The target is a CdiI immunity protein domain-containing protein from Pseudomonas.

Target sequence: MSDVWRLLSSTSFFEKLCASESDWDSVLDGREDEGFDQLWTSHHAALLATPLTPEMTEGITRLREHAFKEVFSISRNADLAGYVSDDVGLIAHHMAVEAPASWVNGLLESYVRGEFPHEPFIR

Starting binder sequence: MRRELWRVKRAMLAEIFFGEVSESKYEAAEAEIRERARRLVERGRLTEEEAREAVEDLLEDLRRAIRLKAREAAQ

A model of the two together, with the target as the first chain:
């Protein structure tokens, strides 16, 4: 919980993540898989039904911005930076509203392992 | 589909955070996002409604980033 917010803001986490793959174009094309995309967008839509306070919204916006900046600074890959930033936003929203365990928790577990999630059936 | 549109937004986000922001750059990014969305509808990859929602989401993200950048500069 607080450890997760700390992880998602840590420079060493982003450095490990960016080093985990050598061909990001191929990996990022995997995110276009209909199964993965459907899971991501449906969980995002479900979370939007639970509104955030202005304070929570500001915090998540800052975390997303930080993630984008870190990943772009390390990788010089704006596309990767965008995917990571969007995932951070989804995970942070999920945590902020204390949502029940779901596919989003699997997304987080991939990041905890230092891996960029791109397979639709995450454990 | 998602990547084709989002790449334009993400390139513009990099410019906002690490480069120079200008009205003409924002307008060019907006035009490119709209043109790509139009082509996806034409090719049957998106519905018109999906395209409108996607474009709106992408441009709102860009405007939010611009506002945050401006606020930081004023501090």
């Amino acid at each position: 919980m607080s450890d997760v917010w700390r992880l998602l803001s840590s420079t060493s986490f982003f450095e490990k993540l960016c080093a985990s793959e050598s061909d990001w174009d191929s990996v990022l094309d995997g995110r276009e898989d209909e199964g993965f995309d459907q899971l991501w967008t449906s969980h995002h839509a479900a979370l939007l039904a639970t509104p955030l306070t202005p304070e929570m919204t500001e915090g998540i916006t800052r975390l997303r911005e930080h993630a984008f900046k870190e990943v772009f600074s390390i990788s010089r890959n704006a596309d990767l930076a965008g995917y990571v930033s969007d995932d951070v936003g989804l995970i942070a929203h999920h945590m902020a509203v204390e949502a029940p365990a779901s596919w989003v928790n699997g997304l987080l577990e991939s990041y905890v392992r230092g891996e960029f999630p791109h397979e639709p059936f995450i454990r | 589909m998602r990547r084709e549109l989002w790449r334009v937004k993400r390139a513009m986000l990099a410019e906002i955070f690490f480069g120079e922001v200008s009205e003409s750059k924002y307008e060019a990014a907006e035009a490119e996002i709209r043109e790509r969305a139009r082509r996806l509808v034409e090719r049957g990859r998106l519905t018109e409604e999906e395209a409108r929602e996607a474009v709106e989401d992408l441009l709102e993200d860009l405007r939010r980033a611009i506002r945050l950048k401006a606020r930081e500069a004023a501090q």

All structures here are computer models, and the effects on binding are predicted from them rather than measured.

## Step 1

What happens if the starting binder swaps glutamate 4 to lysine and aspartate 61 to histidine?

Prediction: The pair is expected to hurt badly. Binder Glu4 only grazes target Glu32, while Asp61, on the binder's third helix, forms a salt bridge with target Arg64. Losing that charge pair may matter, but the variant cannot be placed reliably, so the cause is uncertain. The starting binder remains the working design, which changes only when a step improves on it.

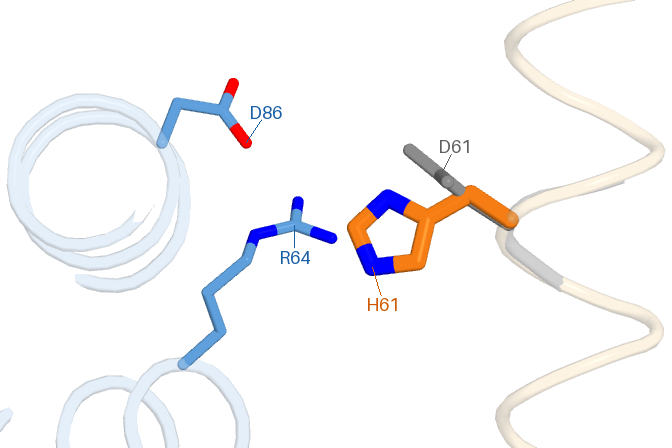
Aspartate 61 to histidine, overlaid on the earlier pose, with the old side chain gray, the new one orange and target Arg64 and Asp86 blue. In every panel, a dashed line is a polar contact in that particular model; the discussion ignores those that don't recur across predictions.

## Step 2

How does the binder fare with arginine 7 to lysine?

Prediction: This swap is expected to help. On the binder's first helix, Lys7 rests against target Asp79 as the arginine does, but without the salt bridge. Binder Arg3 also stops packing against that aspartate. These losses do not explain the gain. Lys7 enters the working design.

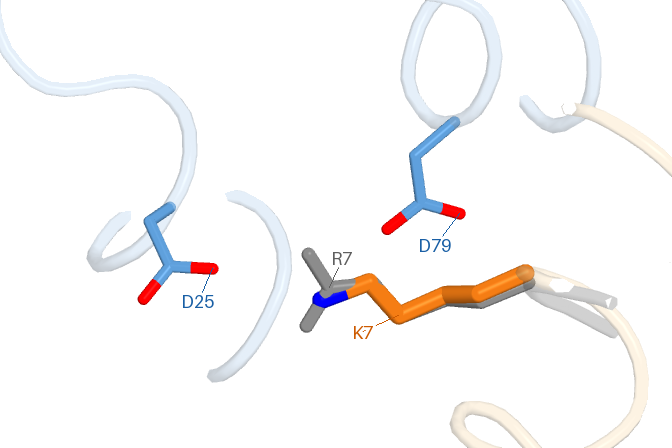
Arginine 7 to lysine, beside target Asp25 and Asp79.

## Step 3

What follows from swapping arginine 3 to tyrosine and lysine 7 to tyrosine?

Prediction: Together they are expected to hurt greatly. Binder Arg3, early in the first helix, forms salt bridges with target Asp25, Asp29 and Asp79. Tyr3 touches target Glu32 and hydrogen-bonds to Asp79, while binder Tyr7 hardly reaches that aspartate. Removing both positive charges beside an acidic patch plausibly outweighs the contacts gained along the third helix.

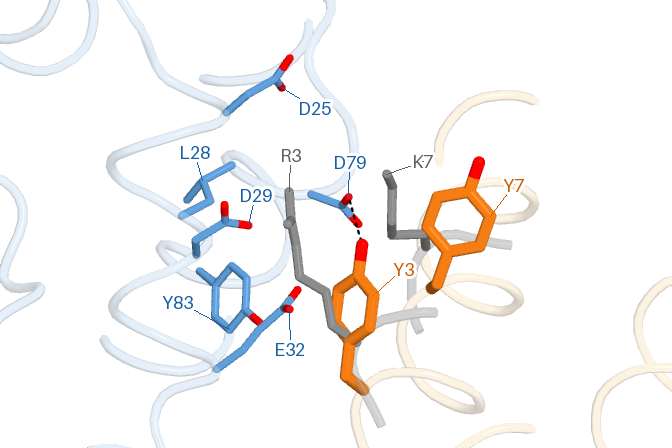
Arginine 3 to tyrosine and lysine 7 to tyrosine, near target Asp25, Asp29, Glu32 and Asp79.

## Step 4

What is the effect of methionine 1 to histidine with leucine 68 to histidine?

Prediction: These swaps are expected to hurt. Met1, in the binder's opening loop, lies against target Glu32, whereas His1 finds no lasting contact. Binder position 68 only brushes target Glu65 with either side chain. The visible loss is at position 1, though neither swap is tested alone.

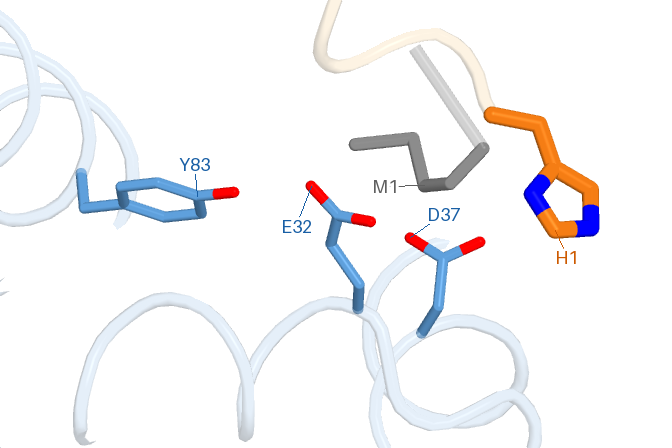
Methionine 1 to histidine, with target Glu32, Asp37 and Tyr83.

## Step 5

How do phenylalanine 18 to methionine and glutamate 72 to serine affect the binder?

Prediction: The combination is expected to hurt. Met18, on the first helix, keeps the ring's contacts with target Lys69 and Phe72 and adds Phe68. Binder Ser72 removes a negative charge near target Glu65. However, the pose shifts, and binder Arg3 loses target Asp25, Leu28 and Asp29, which may cost more than the new contacts repay.

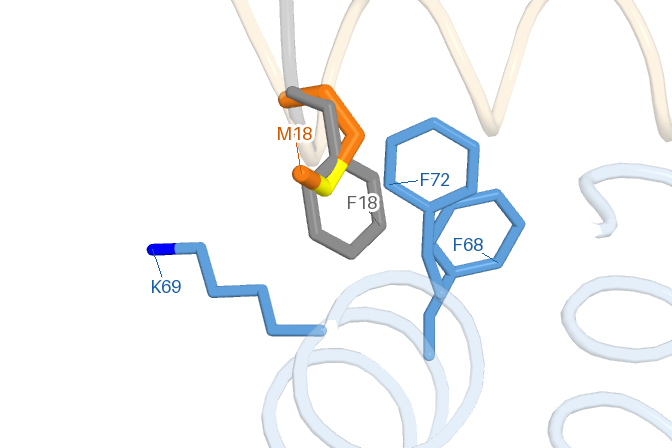
Phenylalanine 18 to methionine near target Phe68, Lys69 and Phe72, with the old binder overlaid on the new pose.

## Step 6

What does arginine 3 to histidine do on its own?

Prediction: It is expected to hurt. Binder His3 still touches target Glu32 and Tyr83, hydrogen-bonding to the latter, but its position no longer bridges to Asp25, Asp29 or Asp79. A shorter, mostly neutral side chain probably serves this acidic patch less well, even though binder Lys7 now pairs with target Asp79.

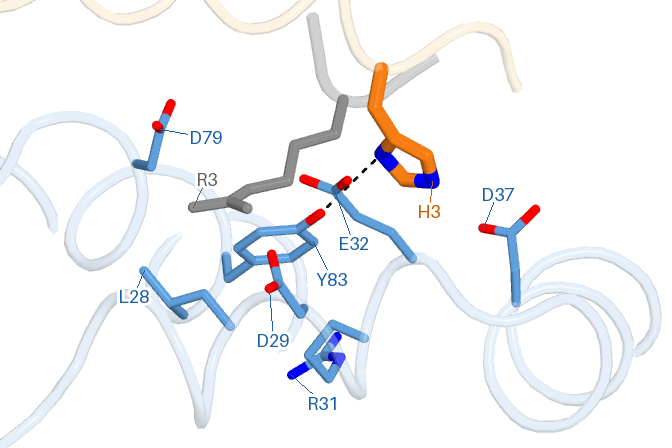
Arginine 3 to histidine, among target Asp29, Glu32, Asp79 and Tyr83.

## Step 7

What comes of arginine 3 to lysine together with phenylalanine 17 to valine?

Prediction: This step is expected to hurt severely. In the working design, Arg3 engages the target's aspartates, and Phe17 lies against target Glu65, Phe68 and Lys69. Lysine keeps the charge with fewer hydrogen-bond donors, and valine offers much less surface than a ring. Either could matter, but there is no dependable pose to inspect.

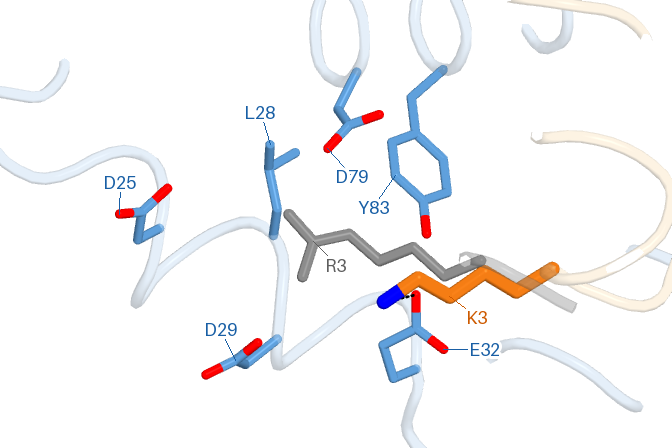
Arginine 3 to lysine, near target Asp25, Asp29, Glu32 and Asp79.

## Step 8

Where do arginine 10 to lysine and alanine 14 to valine leave the binder?

Prediction: They are expected to hurt a great deal. Binder Arg10, midway along the first helix, bridges to target Asp79 and Asp86 and lies against Phe68 and Tyr83, among others. Binder Ala14 touches target Phe72. The variant's placement is too uncertain to show new contacts, and neither swap can be singled out.

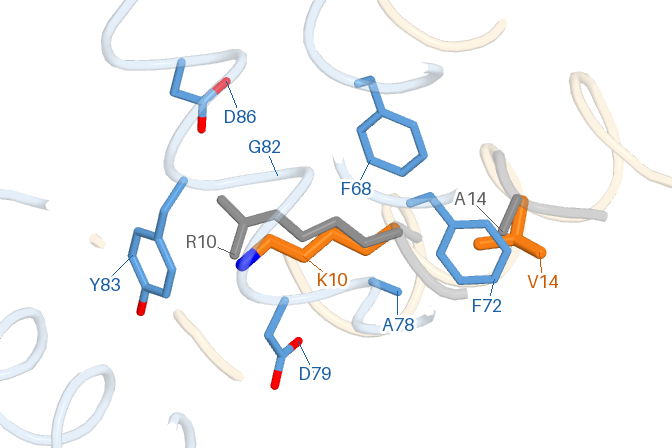
Arginine 10 to lysine and alanine 14 to valine, with target Phe68, Phe72, Asp79 and Asp86.

## Step 9

What if the swaps are arginine 10 to alanine and phenylalanine 18 to aspartate?

Prediction: These are expected to hurt sharply. Alanine cannot form binder Arg10's salt bridges, and aspartate puts a charge where binder Phe18 meets target Lys69 and Phe72. Ionic and nonpolar contacts may both suffer, although no trustworthy pose is available to confirm this.

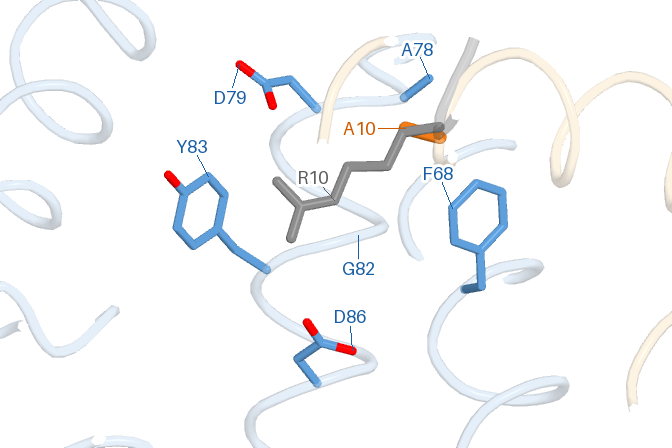
Arginine 10 to alanine, beside target Ala78, Asp79, Tyr83 and Asp86.

## Step 10

How does arginine 10 to alanine fare alongside alanine 11 to valine?

Prediction: This pairing is expected to hurt. Binder Ala10 reaches only target Ala78, giving up the bridges to Asp79 and Asp86. Binder position 11 skims target Ala78 before and after. Binder Trp6 and Lys9 pick up polar contacts with target Asp86, apparently too little to replace an arginine in this region.

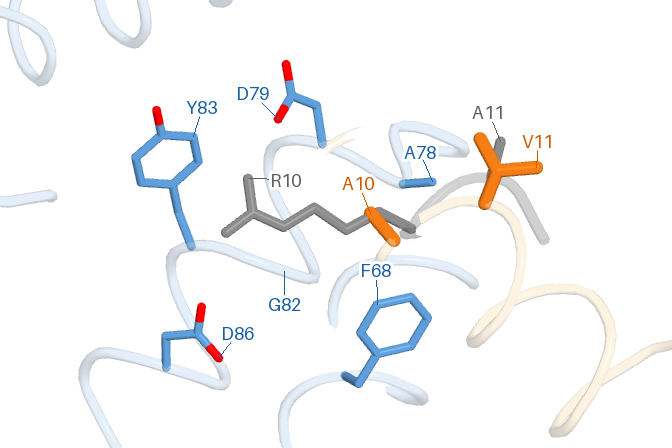
Arginine 10 to alanine and alanine 11 to valine, near target Ala78, Asp79 and Asp86.

## Step 11

What is the result of arginine 3 to glutamine?

Prediction: The swap is expected to hurt. Binder Gln3 stays against target Glu32 and hydrogen-bonds to Asp37, but a neutral amide cannot make the arginine's salt bridges. Binder Arg10 also loses its bridge to target Asp79. Poorer pairing with the acidic patch is a likely cause, despite new bridges elsewhere.

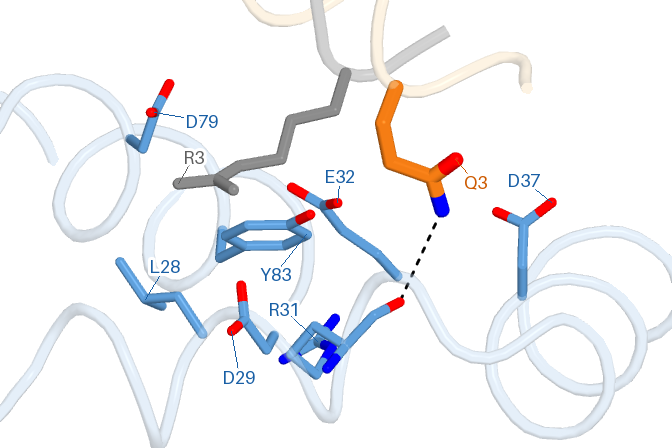
Arginine 3 to glutamine, with target Asp29, Glu32, Asp37 and Asp79.

## Step 12

What do phenylalanine 17 to leucine and phenylalanine 18 to tyrosine do together?

Prediction: They are expected to hurt markedly. The binder's neighboring phenylalanines cover target Glu65, Phe68, Lys69 and Phe72. Leucine removes a flat ring, and tyrosine adds a hydroxyl that needs room and a partner or water. Either might disturb the fit, but the variant has no reliable pose to show how.

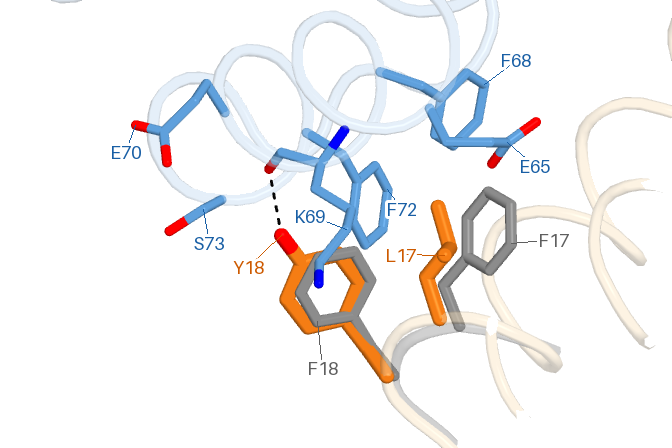
Phenylalanine 17 to leucine and phenylalanine 18 to tyrosine, near target Glu65, Phe68, Lys69 and Phe72.

## Step 13

How does the binder respond to arginine 3 to histidine plus glutamate 72 to asparagine?

Prediction: The two swaps are expected to hurt. Binder His3 again trades the aspartate salt bridges for a hydrogen bond to target Tyr83. Binder Asn72 removes a like charge near target Glu65 but holds no contact of its own. The outcome resembles that of histidine alone, suggesting that position 3 accounts for the loss.

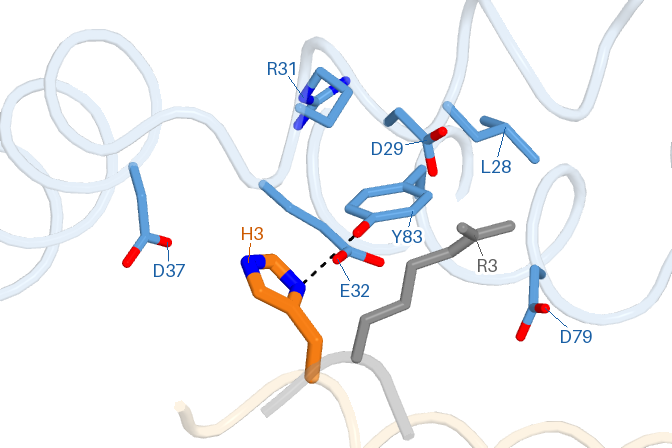
Arginine 3 to histidine, beside target Leu28, Asp29, Glu32 and Tyr83.

## Step 14

What happens with alanine 14 to valine and phenylalanine 17 to tyrosine?

Prediction: The pair is expected to help greatly. Binder Val14 keeps alanine's contact with target Phe72 and also reaches Phe68, plausibly filling nonpolar space beside those rings. Binder Tyr17 preserves the packing against target Glu65, Phe68 and Lys69. Salt bridges also appear from binder Lys9 to target Asp86 and from binder Asp61 to target Arg64. Neither swap can take sole credit, and both join the working design.

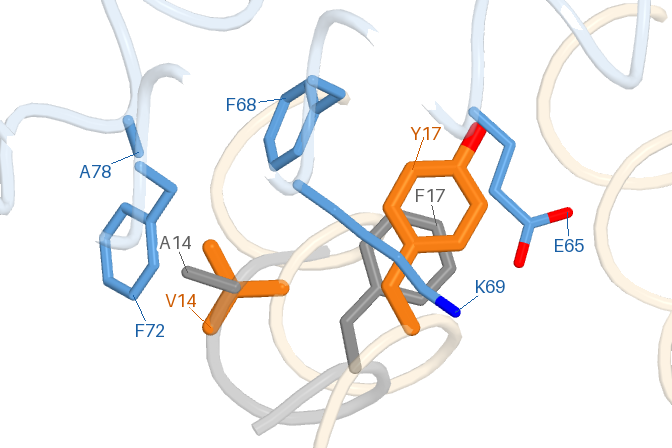
Alanine 14 to valine and phenylalanine 17 to tyrosine, with target Glu65, Phe68, Lys69 and Phe72.

## Step 15

What follows from tryptophan 6 to arginine with arginine 10 to alanine?

Prediction: Together these are expected to help. Binder Trp6 scarcely meets target Asp86, whereas Arg6 forms a salt bridge with it and lies against target Tyr83. Binder Ala10 retains only target Ala78. Positions 6 and 10 are about a helical turn apart, so the new arginine seems to take over part of the old one's role. That could explain why Ala10 is tolerated here, unlike in steps 9 and 10. Both swaps carry forward.

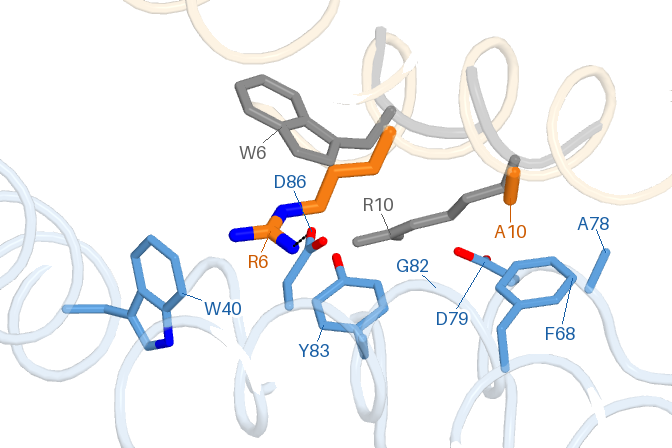
Tryptophan 6 to arginine and arginine 10 to alanine, near target Ala78, Asp79, Tyr83 and Asp86.

## Step 16

What is the effect of swapping the binder's aspartate 57 to serine and arginine 64 to glutamine?

Prediction: This step is expected to make little difference. On the third helix, Ser57 gives up only glancing contacts with target His44 and Leu48. Binder position 64 exchanges packing against target Thr57 for a hydrogen bond to Thr61. These modest changes may be unimportant or may cancel, and neither swap is kept.

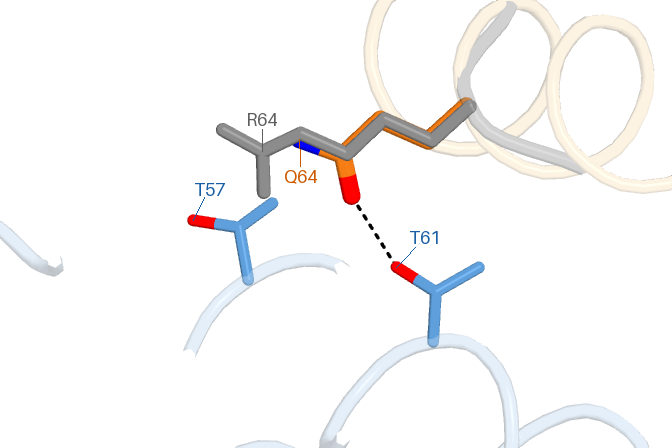
Binder arginine 64 to glutamine, beside target Thr57 and Thr61.

## Step 17

How do arginine 3 to tyrosine and tyrosine 17 to tryptophan fare?

Prediction: On balance they are expected neither to help nor to hurt. Binder Tyr3 loses the salt bridges but lies against target Glu32, Asp79 and Tyr83 and hydrogen-bonds to Asp79, which binder Lys7 now bridges. Binder Trp17 keeps the same partners as tyrosine. Lys7, absent from the step 3 variant, or the larger ring at position 17 may offset the lost arginine. The working design is unchanged.

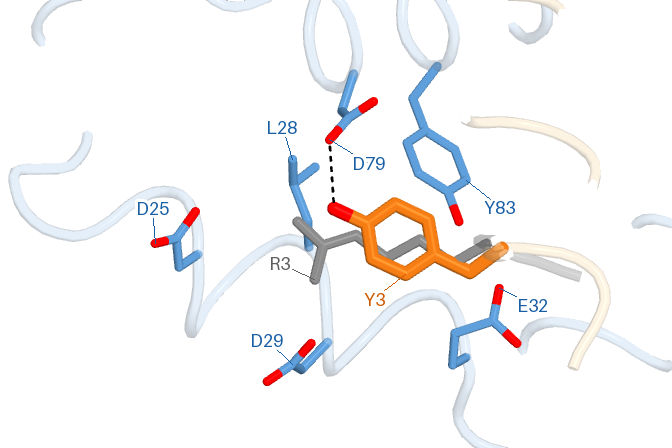
Arginine 3 to tyrosine, among target Asp25, Asp29, Glu32, Asp79 and Tyr83.

## Step 18

What comes of methionine 1 to glutamate and alanine 65 to leucine?

Prediction: These swaps are expected to hurt. Binder Met1 makes a backbone hydrogen bond to target Glu32, while Glu1 has no stable contact, perhaps because the acidic surface repels it. Binder position 65 only grazes target Thr61 either way. Binder Lys9 also loses its bridge to target Asp86. The swaps' effects cannot be separated, and neither is kept.

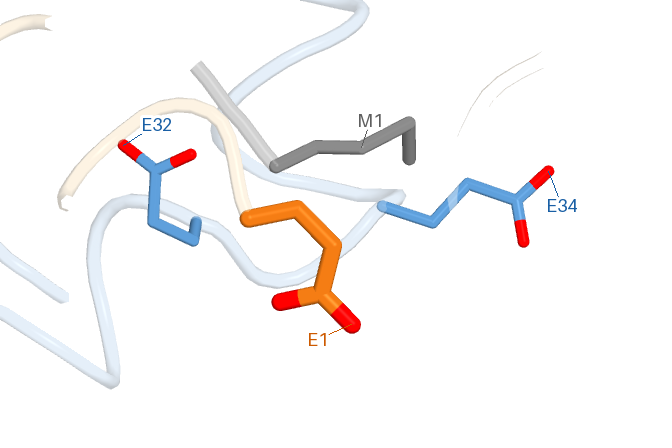
Methionine 1 to glutamate, near target Glu32 and Glu34.

## What the target wants

The best design overall is the working design from step 15, predicted to bind far better than the start. It carries tryptophan 6 to arginine, arginine 7 to lysine, arginine 10 to alanine, alanine 14 to valine and phenylalanine 17 to tyrosine.

Final binder sequence: MRRELRKVKAAMLVEIYFGEVSESKYEAAEAEIRERARRLVERGRLTEEEAREAVEDLLEDLRRAIRLKAREAAQ

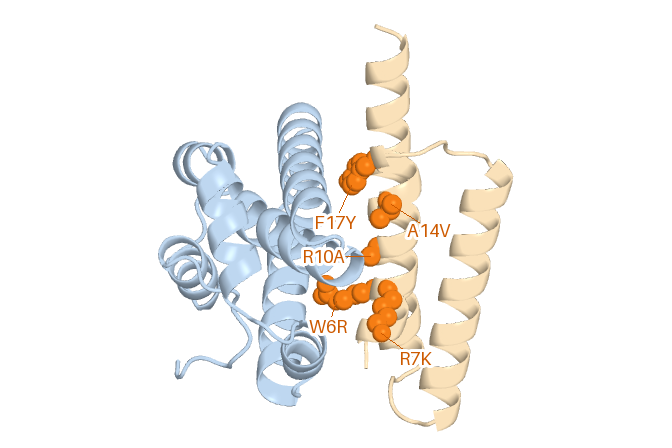
The whole final complex, with the target pale blue, the binder pale orange and the side chains that differ from the start as orange spheres.

The predictions favor a binder whose first helix carries most of the interface, beginning with long, positive side chains. Binder Arg3 meets target Asp25, Asp29 and Asp79, binder Lys7 rests against that last aspartate, and binder Arg6 and Lys9 pair with target Asp86. A small alanine at position 10 fares well only in the company of Arg6.

Farther along, they favor nonpolar and aromatic side chains: binder Leu13, Val14, Tyr17 and Phe18 cover the surface around target Phe68, Lys69 and Phe72. The third helix adds complementary charges, with binder Asp61, Arg71 and Glu72 facing target Arg64, Glu58 and Arg62, respectively.

The clearest things to avoid are histidine and glutamine at binder position 3. On the evidence of paired swaps only, the predictions also disfavor removing Arg10 without an arginine nearby, losing the ring at position 17, and replacing Met1, Phe18 or Asp61.